The binder, an antibody Fv, covered a surface of a Pseudoalteromonas acyl carrier protein formed by the last helix of the sequence shown, a nearby loop with the short helix following it, and the two chain ends. This surface mixed acidic side chains with hydrophobic ones and exposed backbone. All structures and binding outcomes described here were computational estimates, and none was measured.

Target sequence: MSVDRGNLTMLFVDTLKINDADLNKSFSESGGNSVLAMKFILRAKKESGLEIPMEWLFNNKPISQLIDDIHDLSL

Starting Fv: VH: EVQLVESGGGLVQPGRSLTLSCGASGFTLSDHVMHWVRQAPGKGLEWVSGIRRSSSTTGYADSVKGRFIISRDNAKNSLYLHMRSLTAEDTALYYCAKQRGSRSLLGLALDYWGQGTLVTVSS VL: QSVLTQPPSVSAAPGQKVAISCSGSTSNIGVYSVSWYQQFPGTAPKLLLYDTNKRPSGIPDRFSGSKSGTSATLGITGLQTGDEAVYFCSTIGYGFYAVLFGGGTKLTVL

A model of the two together, with the target as the first chain:
């Protein structure tokens, strides 16, 4: 399963139940909590083999920046 | 076979500029996060700079911010370090290093290193 | 002084074992795995372990790694004179592509 920005976007949107226009907000600002963070991380591992540190979701970065970070740093 | 070959080191006076090159073979350089790491004579390893794959996002150690610029040329499969305002503290063997590809963002490893190019900053 | 703290030197006789420690913090080793590098005099560093305890091809299983809390350990058993080198620990630094290194531990095999 390839890691691309589209798949990462879908994963955030599905987990948080948000629209693409909200990607300028952080995970927490979009209603994310530790339960949703765990769900996101487990799905990323299962669907793409990605292992993402839990703390990244709580660093107050916009989700769009997290997508860029994950995409550019995973291979 | 993966290889990294650094060049461009030498003796320079303080305040001058120098550009280091790193030629890569056996892999496509732009597909990987690449780093410069330096080692002063008789000292440990110091991360200098990194460049992300694809996006050209760059990072720098505090000691070199504003003075050094990392870049790459995808057509030449080469990485560069442009160094300005050099001081004696920049004297070191400069290594080009490739980050190991991984789907885990819980770790970082430099799986291939060049042999280094020596920069000596002295008056 | 390095963010990651290692003893400056360790020594042991051939055939014995050693442990080399690497002490960090909750913001680095407490979150991220550790890599180890071996450096012989006059040569580039070589990746010895990644993901705390995994060996690249060609690294014998007498090299092992672990971490607990904010500290990591490189274990070497069956010491050989050819293991005499400097060993550096490393982990993810600020910015997610920055690299932290320990100060290095010189291993002497007597």
């Amino acid at each position: 399963m390839s890691v691309d920005r589209g798949n990462l976007t879908m994963l955030f949107v599905d987990t948080l139940k948000i629209n693409d226009a909200d990607l300028n907000k952080s995970f927490s600002e979009s209603g994310g909590n530790s339960v949703l963070a765990m769900k996101f991380i487990l799905r990323a591992k299962k669907e793409s083999g990605l292992e993402i540190p839990m703390e990244w979701l709580f660093n107050n970065k916009p989700i769009s920046q997290l997508i860029d970070d994950i995409h550019d740093l995973s291979l | 076979e993966v290889q990294l070959v650094e060049s461009g080191g030498g003796l320079v006076q303080p305040g001058r500029s120098l550009t280091l090159s790193c030629g890569a073979s056996g892999f496509t350089l732009s597909d990987h996060v690449m780093h410069w790491v330096r080692q002063a004579p008789g000292k440990g390893l110091e991360w200098v700079s990194g460049i992300r794959r694809s996006s050209s996002t760059t990072g720098y150690a505090d000691s070199v911010k504003g003075r050094f610029i990392i870049s790459r040329d995808n057509a030449k499969n080469s990485l560069y370090l442009h160094m300005r305002s050099l001081t004696a503290e920049d004297t070191a063997l400069y290594y080009c290093a490739k980050q190991r590809g991984s789907r885990s963002l819980l770790g970082l490893a430099l799986d291939y290193w060049g042999q280094g190019t020596l920069v000596t900053v002295s008056s | 002084q390095s963010v990651l703290t290692q003893p400056p030197s360790v020594s042991a006789a051939p055939g014995q074992k050693v442990a080399i420690s690497c002490s960090g913090s909750t913001s680095n080793i407490g979150v991220y795995s550790v890599s180890w590098y071996q450096q012989f005099p006059g040569t580039a560093p070589k990746l010895l372990l990644y993901d705390t305890n995994k060996r690249p091809s060609g690294i014998p299983d007498r090299f092992s790694g672990s971490k607990s809390g904010t500290s990591a350990t490189l274990g070497i058993t069956g010491l050989q004179t050819g293991d005499e080198a400097v060993y550096f620990c490393s982990t993810i630094g600020y910015g997610f592509y920055a690299v932290l290194f320990g100060g290095g531990t010189k291993l002497t095999v007597l």

Heavy- and light-chain residues carry the prefixes H: and L:, and target residues carry none; numbering is sequential along each chain and follows no antibody scheme. Initially, CDR-H2 faced D69 and D72 on the last helix, CDR-H3 ran along the G49–P53 loop and reached the terminal L75, and the light chain met E55 and W56. Each variant was made from, and compared with, the current lead, at first the starting design.

H:S104→K replaced a CDR-H3 serine that lay against E51 and hydrogen-bonded to it. Our model suggested that this hindered recognition of the target, and it was not kept. Lysine still touched E51 but formed no salt bridge, while H:L106 lost its contact with E51 and L:Y32 its bond to E55. The long side chain may have unsettled its neighbours.

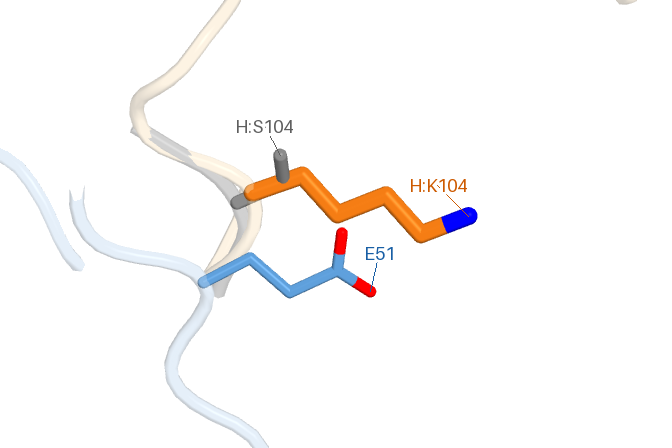
H:S104→K beside E51, with the old side chain in gray, the new one in orange and the target in blue. Throughout, dashed lines are the polar contacts of just the one model drawn; a bond that most other predictions lack is treated as absent in the text.

H:R53→S + H:S102→T + L:Y32→R altered an arginine bonded to the backbone of H71 and S74, a serine paired through its backbone with L75, and a CDR-L1 tyrosine that rested on P53 and hydrogen-bonded to E55 and W56. The set amounted to a large downgrade in predicted binding. The complex could not be modelled reliably, so no single mutation could be blamed.

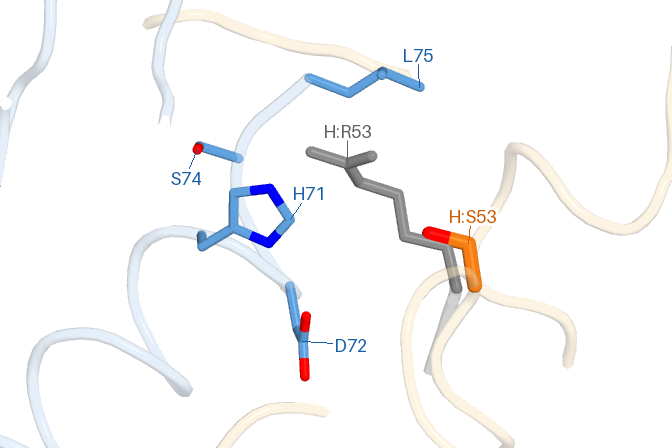
H:R53→S near H71, D72, S74 and L75, overlaid on the earlier design's pose.

H:V33→F + H:L106→W + L:F96→N changed a valine grazing D72 and L73, a leucine against E51 and P53, and a CDR-L3 phenylalanine against W56, K61 and L73. This variant was dropped, with far worse predicted binding. No dependable pose emerged; crowding by the larger rings and lost hydrophobic contact were both possible causes.

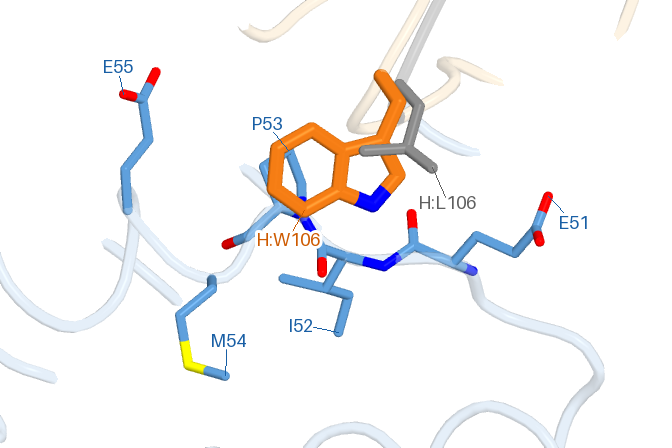
H:L106→W near E51–E55, overlaid on the earlier design's pose.

H:H32→S + H:Q99→E + L:S33→Y + L:F96→N combined the same phenylalanine replacement with changes to residues that brushed L75, brushed L73 and made no stable contact, respectively. The model indicated severely hindered recognition, and the placement of the Fv was uncertain. Asparagine might suit the W56–L73 patch poorly, or glutamate the acidic surface, but neither was tested alone.

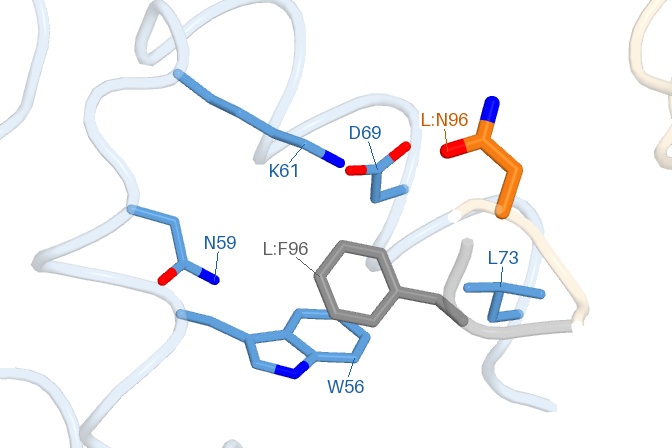
L:F96→N near W56, K61 and L73, overlaid on the earlier design's pose.

H:D31→E + H:S54→Y + H:S104→K + L:Y32→F changed an aspartate at the edge of L75 and removed hydroxyl-bearing residues bonded to D72, to E51, and to E55 and W56. Together they were a steep downgrade in computed binding. H:E31 made no lasting contact, H:Y54 leaned on H71, H:K104 touched E51, and L:F32 touched only W56. The lost hydrogen bonds probably contributed.

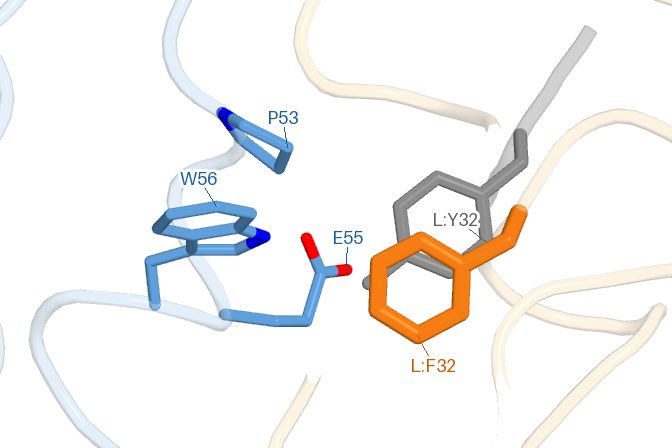
L:Y32→F beside P53, E55 and W56.

H:D31→N + H:S102→G + L:Y32→G + L:F96→G altered both residues beside L75 and removed the rings flanking W56. The variant was set aside, as it was predicted to bind worse. The heavy-chain contacts survived, since glycine can still bond through its backbone. L:G32 disengaged and L:G96 only grazed L73, which suggested that the missing rings were the cost.

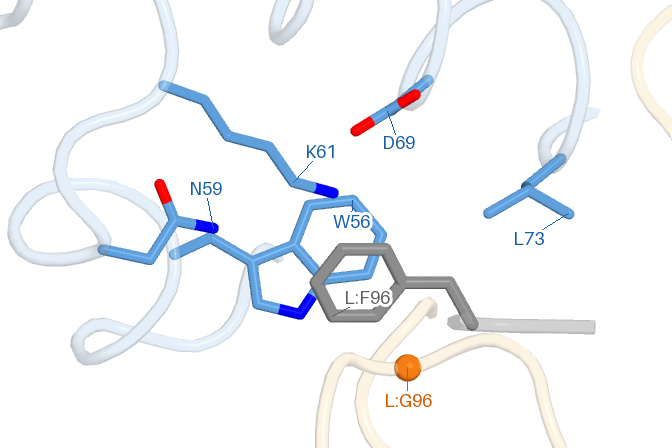
L:F96→G near W56, K61 and L73.

L:Y32→L changed only the tyrosine serving P53, E55 and W56. The calculations suggested that it greatly impaired recognition, and it was rejected. No trustworthy pose was obtained. Leucine offers neither a flat ring nor a hydroxyl, and the position seemed to use both, although the contacts did not explain why the glycine-containing variant had suffered less.

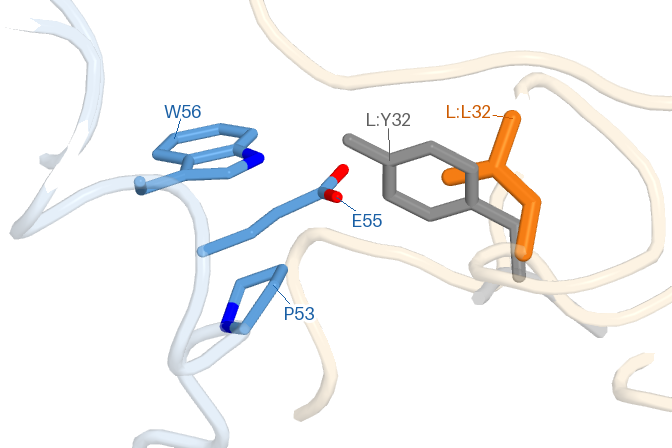
L:Y32→L near P53, E55 and W56, overlaid on the earlier design's pose.

H:R52→S removed a CDR-H2 arginine that formed salt bridges with D69 and D72 and lay against L73. It was an upgrade in predicted binding and became the current lead. Serine touched only D72, but H:S56 now hydrogen-bonded to D72 and H:T57 to D69. A small residue apparently let the loop settle against the helix, outweighing salt bridges that, when exposed to water, often contribute little.

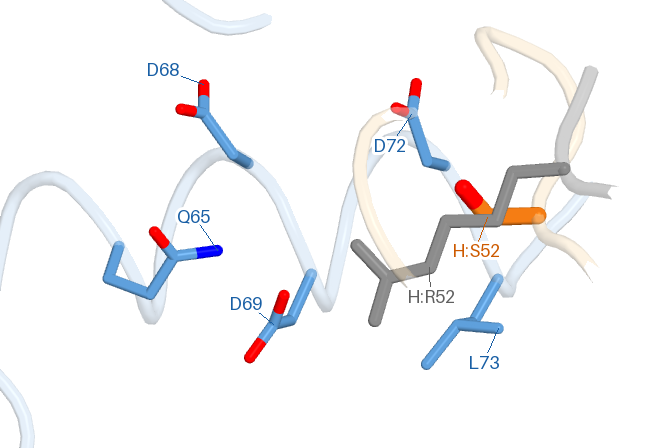
H:R52→S beside D69, D72 and L73.

H:S52→I + H:R53→H + H:R103→H replaced that serine beside D72, the arginine bonded to H71, D72 and S74, and a CDR-H3 arginine bonded to the backbone of M1, S48 and E51. The variant was discarded, with much poorer predicted binding and no reliable pose. Histidine lacks arginine's reach toward backbone carbonyls, and isoleucine may have crowded the helix.

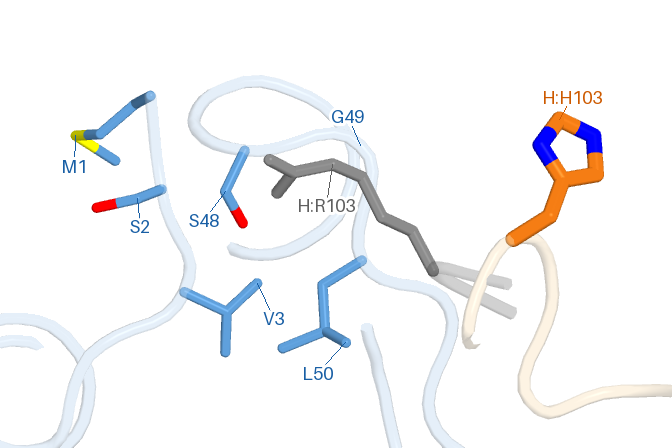
H:R103→H near M1–V3 and S48–L50, overlaid on the earlier design's pose.

H:S52→H + L:F96→I + L:Y97→F changed the serine at D72, the phenylalanine now against W56, D69 and L73, and a tyrosine against L73. Our model pointed to strongly hindered recognition. Histidine bonded to D72 and touched L73, and L:F97 kept its contact, but L:I96 no longer reached W56 and H:T57 released D69. Renewed bulk at H:52 may have displaced the loop.

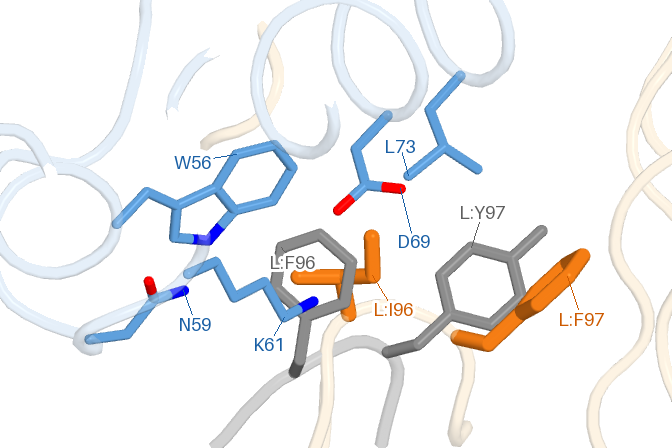
L:F96→I + L:Y97→F near W56, D69 and L73.

H:S104→N + H:L106→F + L:G93→T altered the serine bonded to E51, the leucine on E51 and P53, and a glycine without stable target contact. The combination ranked as an upgrade in modelled binding and became the current lead. H:F106 spread across E51, I52 and P53, and H:R103 regained contact with V3 and L50. H:N104 touched E51 without a hydrogen bond, showing that bond to be dispensable here, while L:T93 stayed clear. Broader coverage by the ring was a plausible, but not isolated, cause.

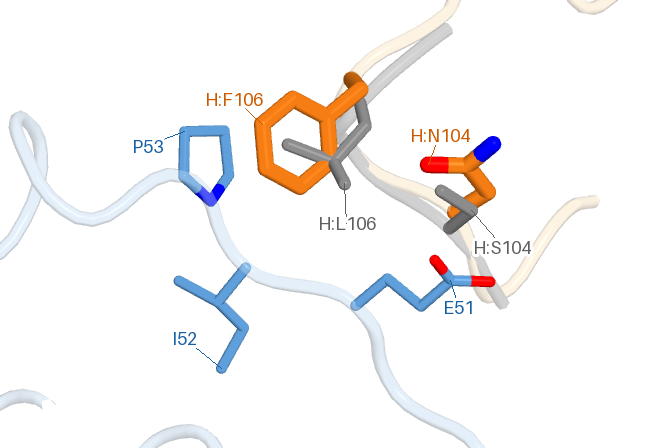
H:L106→F + H:S104→N beside E51, I52 and P53.

H:F106→I exchanged the ring covering E51–P53 for a branched aliphatic side chain. This variant was dropped, being predicted to bind far worse. Isoleucine touched only P53. Hydrophobicity alone thus seemed insufficient, and a flat face probably fitted this stretch of loop better.

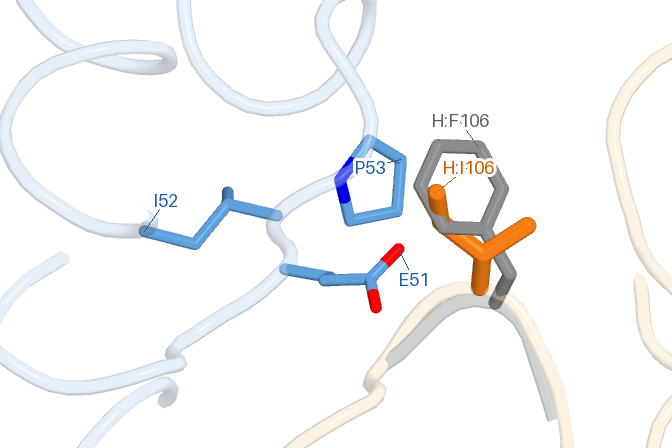
H:F106→I beside E51, I52 and P53.

H:S56→K + H:G101→Q + L:F96→M + L:Y97→I changed a serine bonded to D72, a glycine grazing L75, and the aromatic pair, which by then touched only L73. The model suggested enhanced recognition, and the variant became the current lead. H:Q101 lay against L75, L:M96 reached W56, D69 and L73, and L:I97 retained L73, while H:R53 and H:S54 made new backbone bonds to D72. H:K56 sat near the like-charged R5, a possible liability. Flexible methionine may have filled the patch better, but the credit could not be divided.

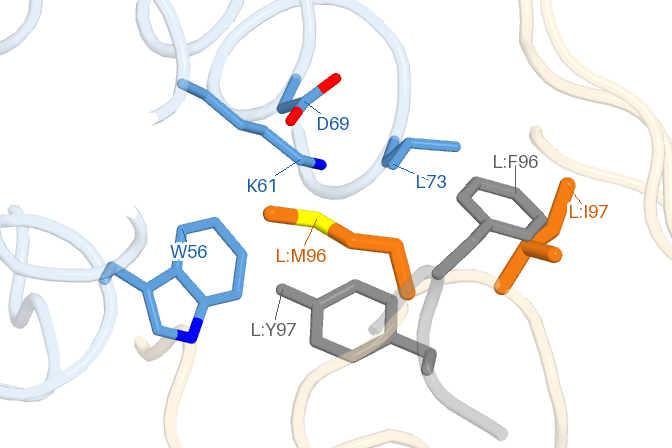
L:F96→M + L:Y97→I near W56, K61, D69 and L73.

H:S54→Y + H:Q99→I + H:R103→H + L:Y32→L replaced residues hydrogen-bonded, respectively, to D72, the L73 backbone, the M1 and S48 backbone, and E55 and W56. The result was a major downgrade in predicted binding. H:Y54 and L:L32 disengaged, H:I99 merely brushed L73, and H:H103 kept its backbone pairing with E51 but lost M1 and S48. Polar contacts had weakened across the interface, which likely explained the decline.

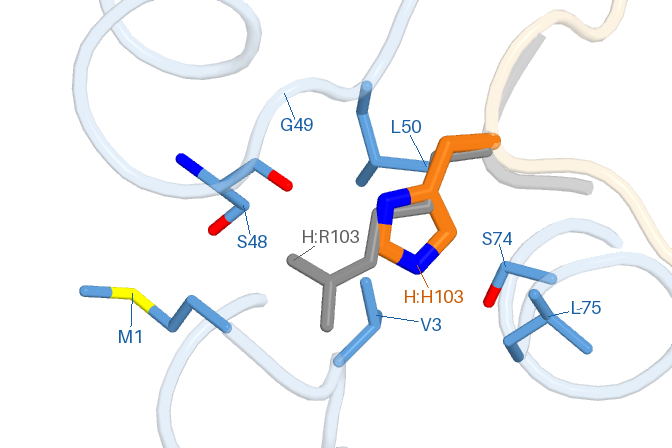
H:R103→H near M1, S48–L50, S74 and L75.

H:T57→V swapped hydroxyl for methyl in a residue that now only skimmed D72 and L73. The variant brought no predicted gain or loss, and the current lead stood. Valine settled against L73, while H:L105 lost some contact with E51 and L:Y94 with K61. With its earlier bond to D69 already gone, the hydroxyl was apparently expendable.

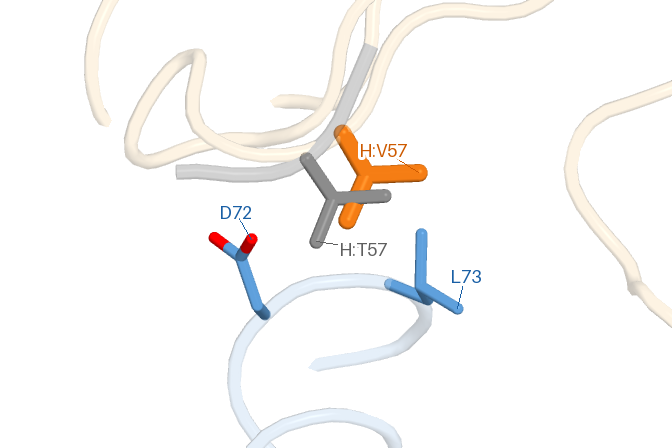
H:T57→V beside D72 and L73.

H:K56→L + H:T57→V + L:Y94→A changed the lysine near R5, the same threonine, and a CDR-L3 tyrosine that lay against W56, N59 and K61 and hydrogen-bonded to K61. Our model suggested poorer recognition, and the set was not kept. H:L56 and H:V57 only grazed the acidic helix, L:A94 touched just E55, and H:R53 loosened from D72 and L75. As the valine had been neutral alone, losing the tyrosine or the lysine was the likelier cause.

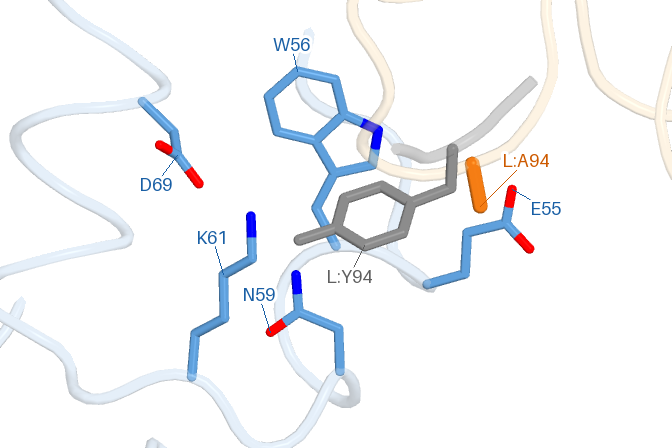
L:Y94→A near E55, W56, N59 and K61.

L:T52→N altered a CDR-L2 residue that had no persistent contact with the target. It was a neutral mutation for predicted binding and was not carried forward. Asparagine also stayed clear, as expected for a position outside the interface.

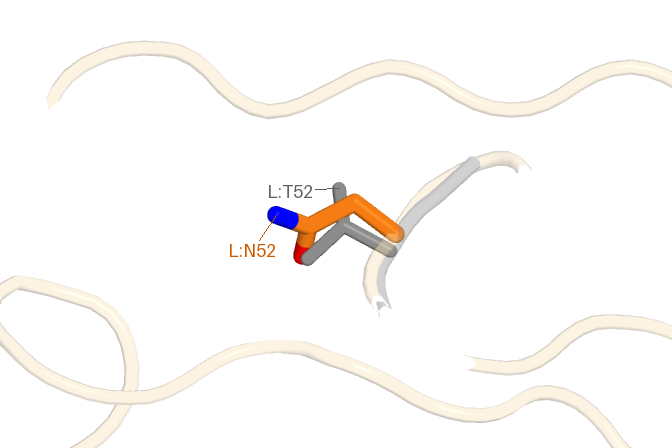
L:T52→N, with no target residue close enough to be drawn.

H:S52→M + H:R53→N + H:R103→E + H:F106→Y replaced the serine bonded to D72, the arginines bonded to the backbone at H71 and L75 and at M1 and S48, and the ring on E51–P53. The variant was rejected, with far weaker predicted binding. H:M52 spread over D69, D72 and L73 without a hydrogen bond, and H:Y106 kept the ring's contacts. H:N53 and H:E103 lost the arginines' side-chain bonds, probably because asparagine was too short and glutamate cannot donate to carbonyls.

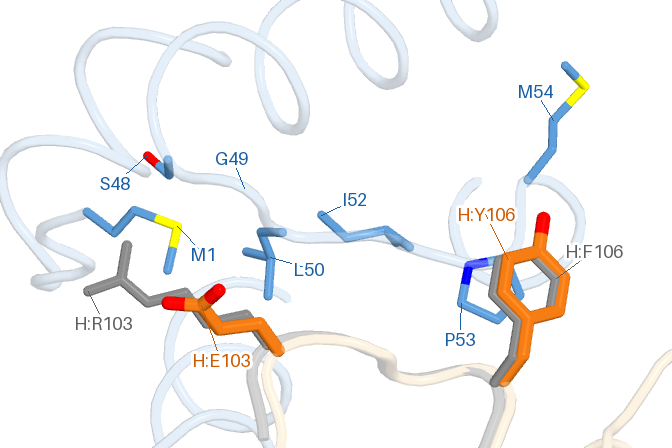
H:R103→E + H:F106→Y near M1, S48–L50, I52 and P53.

The best design overall carried H:R52→S + H:S56→K + H:G101→Q + H:S104→N + H:L106→F + L:G93→T + L:F96→M + L:Y97→I. Its interface was modelled with confidence, and it was predicted to bind far better than the starting design.

Final Fv: VH: EVQLVESGGGLVQPGRSLTLSCGASGFTLSDHVMHWVRQAPGKGLEWVSGISRSSKTTGYADSVKGRFIISRDNAKNSLYLHMRSLTAEDTALYYCAKQRQSRNLFGLALDYWGQGTLVTVSS VL: QSVLTQPPSVSAAPGQKVAISCSGSTSNIGVYSVSWYQQFPGTAPKLLLYDTNKRPSGIPDRFSGSKSGTSATLGITGLQTGDEAVYFCSTITYGMIAVLFGGGTKLTVL

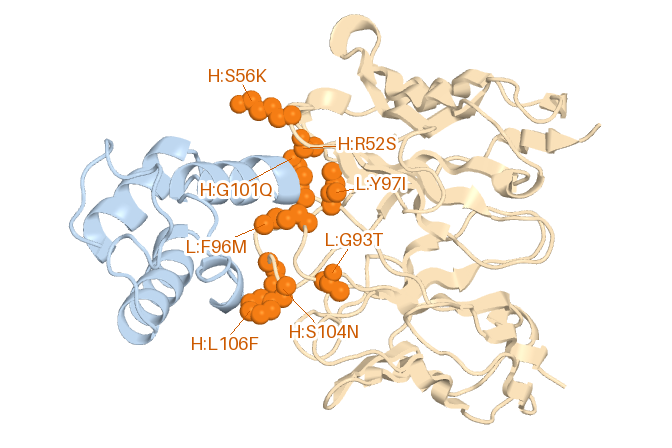
The whole final complex, with the target in pale blue, the binder in pale orange and the side chains that differ from the start as orange spheres.

Taken together, the predictions favored a binder that combined hydrogen bonds to D72 and exposed target backbone with close packing around P53, W56 and L73. Single mutations gave the firmest guidance: a small serine at H:52 beside D72, phenylalanine at H:106 over E51–P53, and tyrosine at L:32 against P53, E55 and W56. Combined mutations supported, less directly, long hydrogen-bond donors such as arginine at H:53 and H:103, serine at H:54, a hydrophobic side chain able to reach W56 and L73 at L:96, and tyrosine at L:94. H:L105, central to the packing against L50, I52, W56 and I70, was never varied, while H:57 and L:52 tolerated conservative change. The predictions argued against bulk at H:52 or H:54, shortening the two arginines, trading the rings at H:106 and L:32 for branched side chains, and assuming that a positive charge would help simply because an acidic residue lay nearby.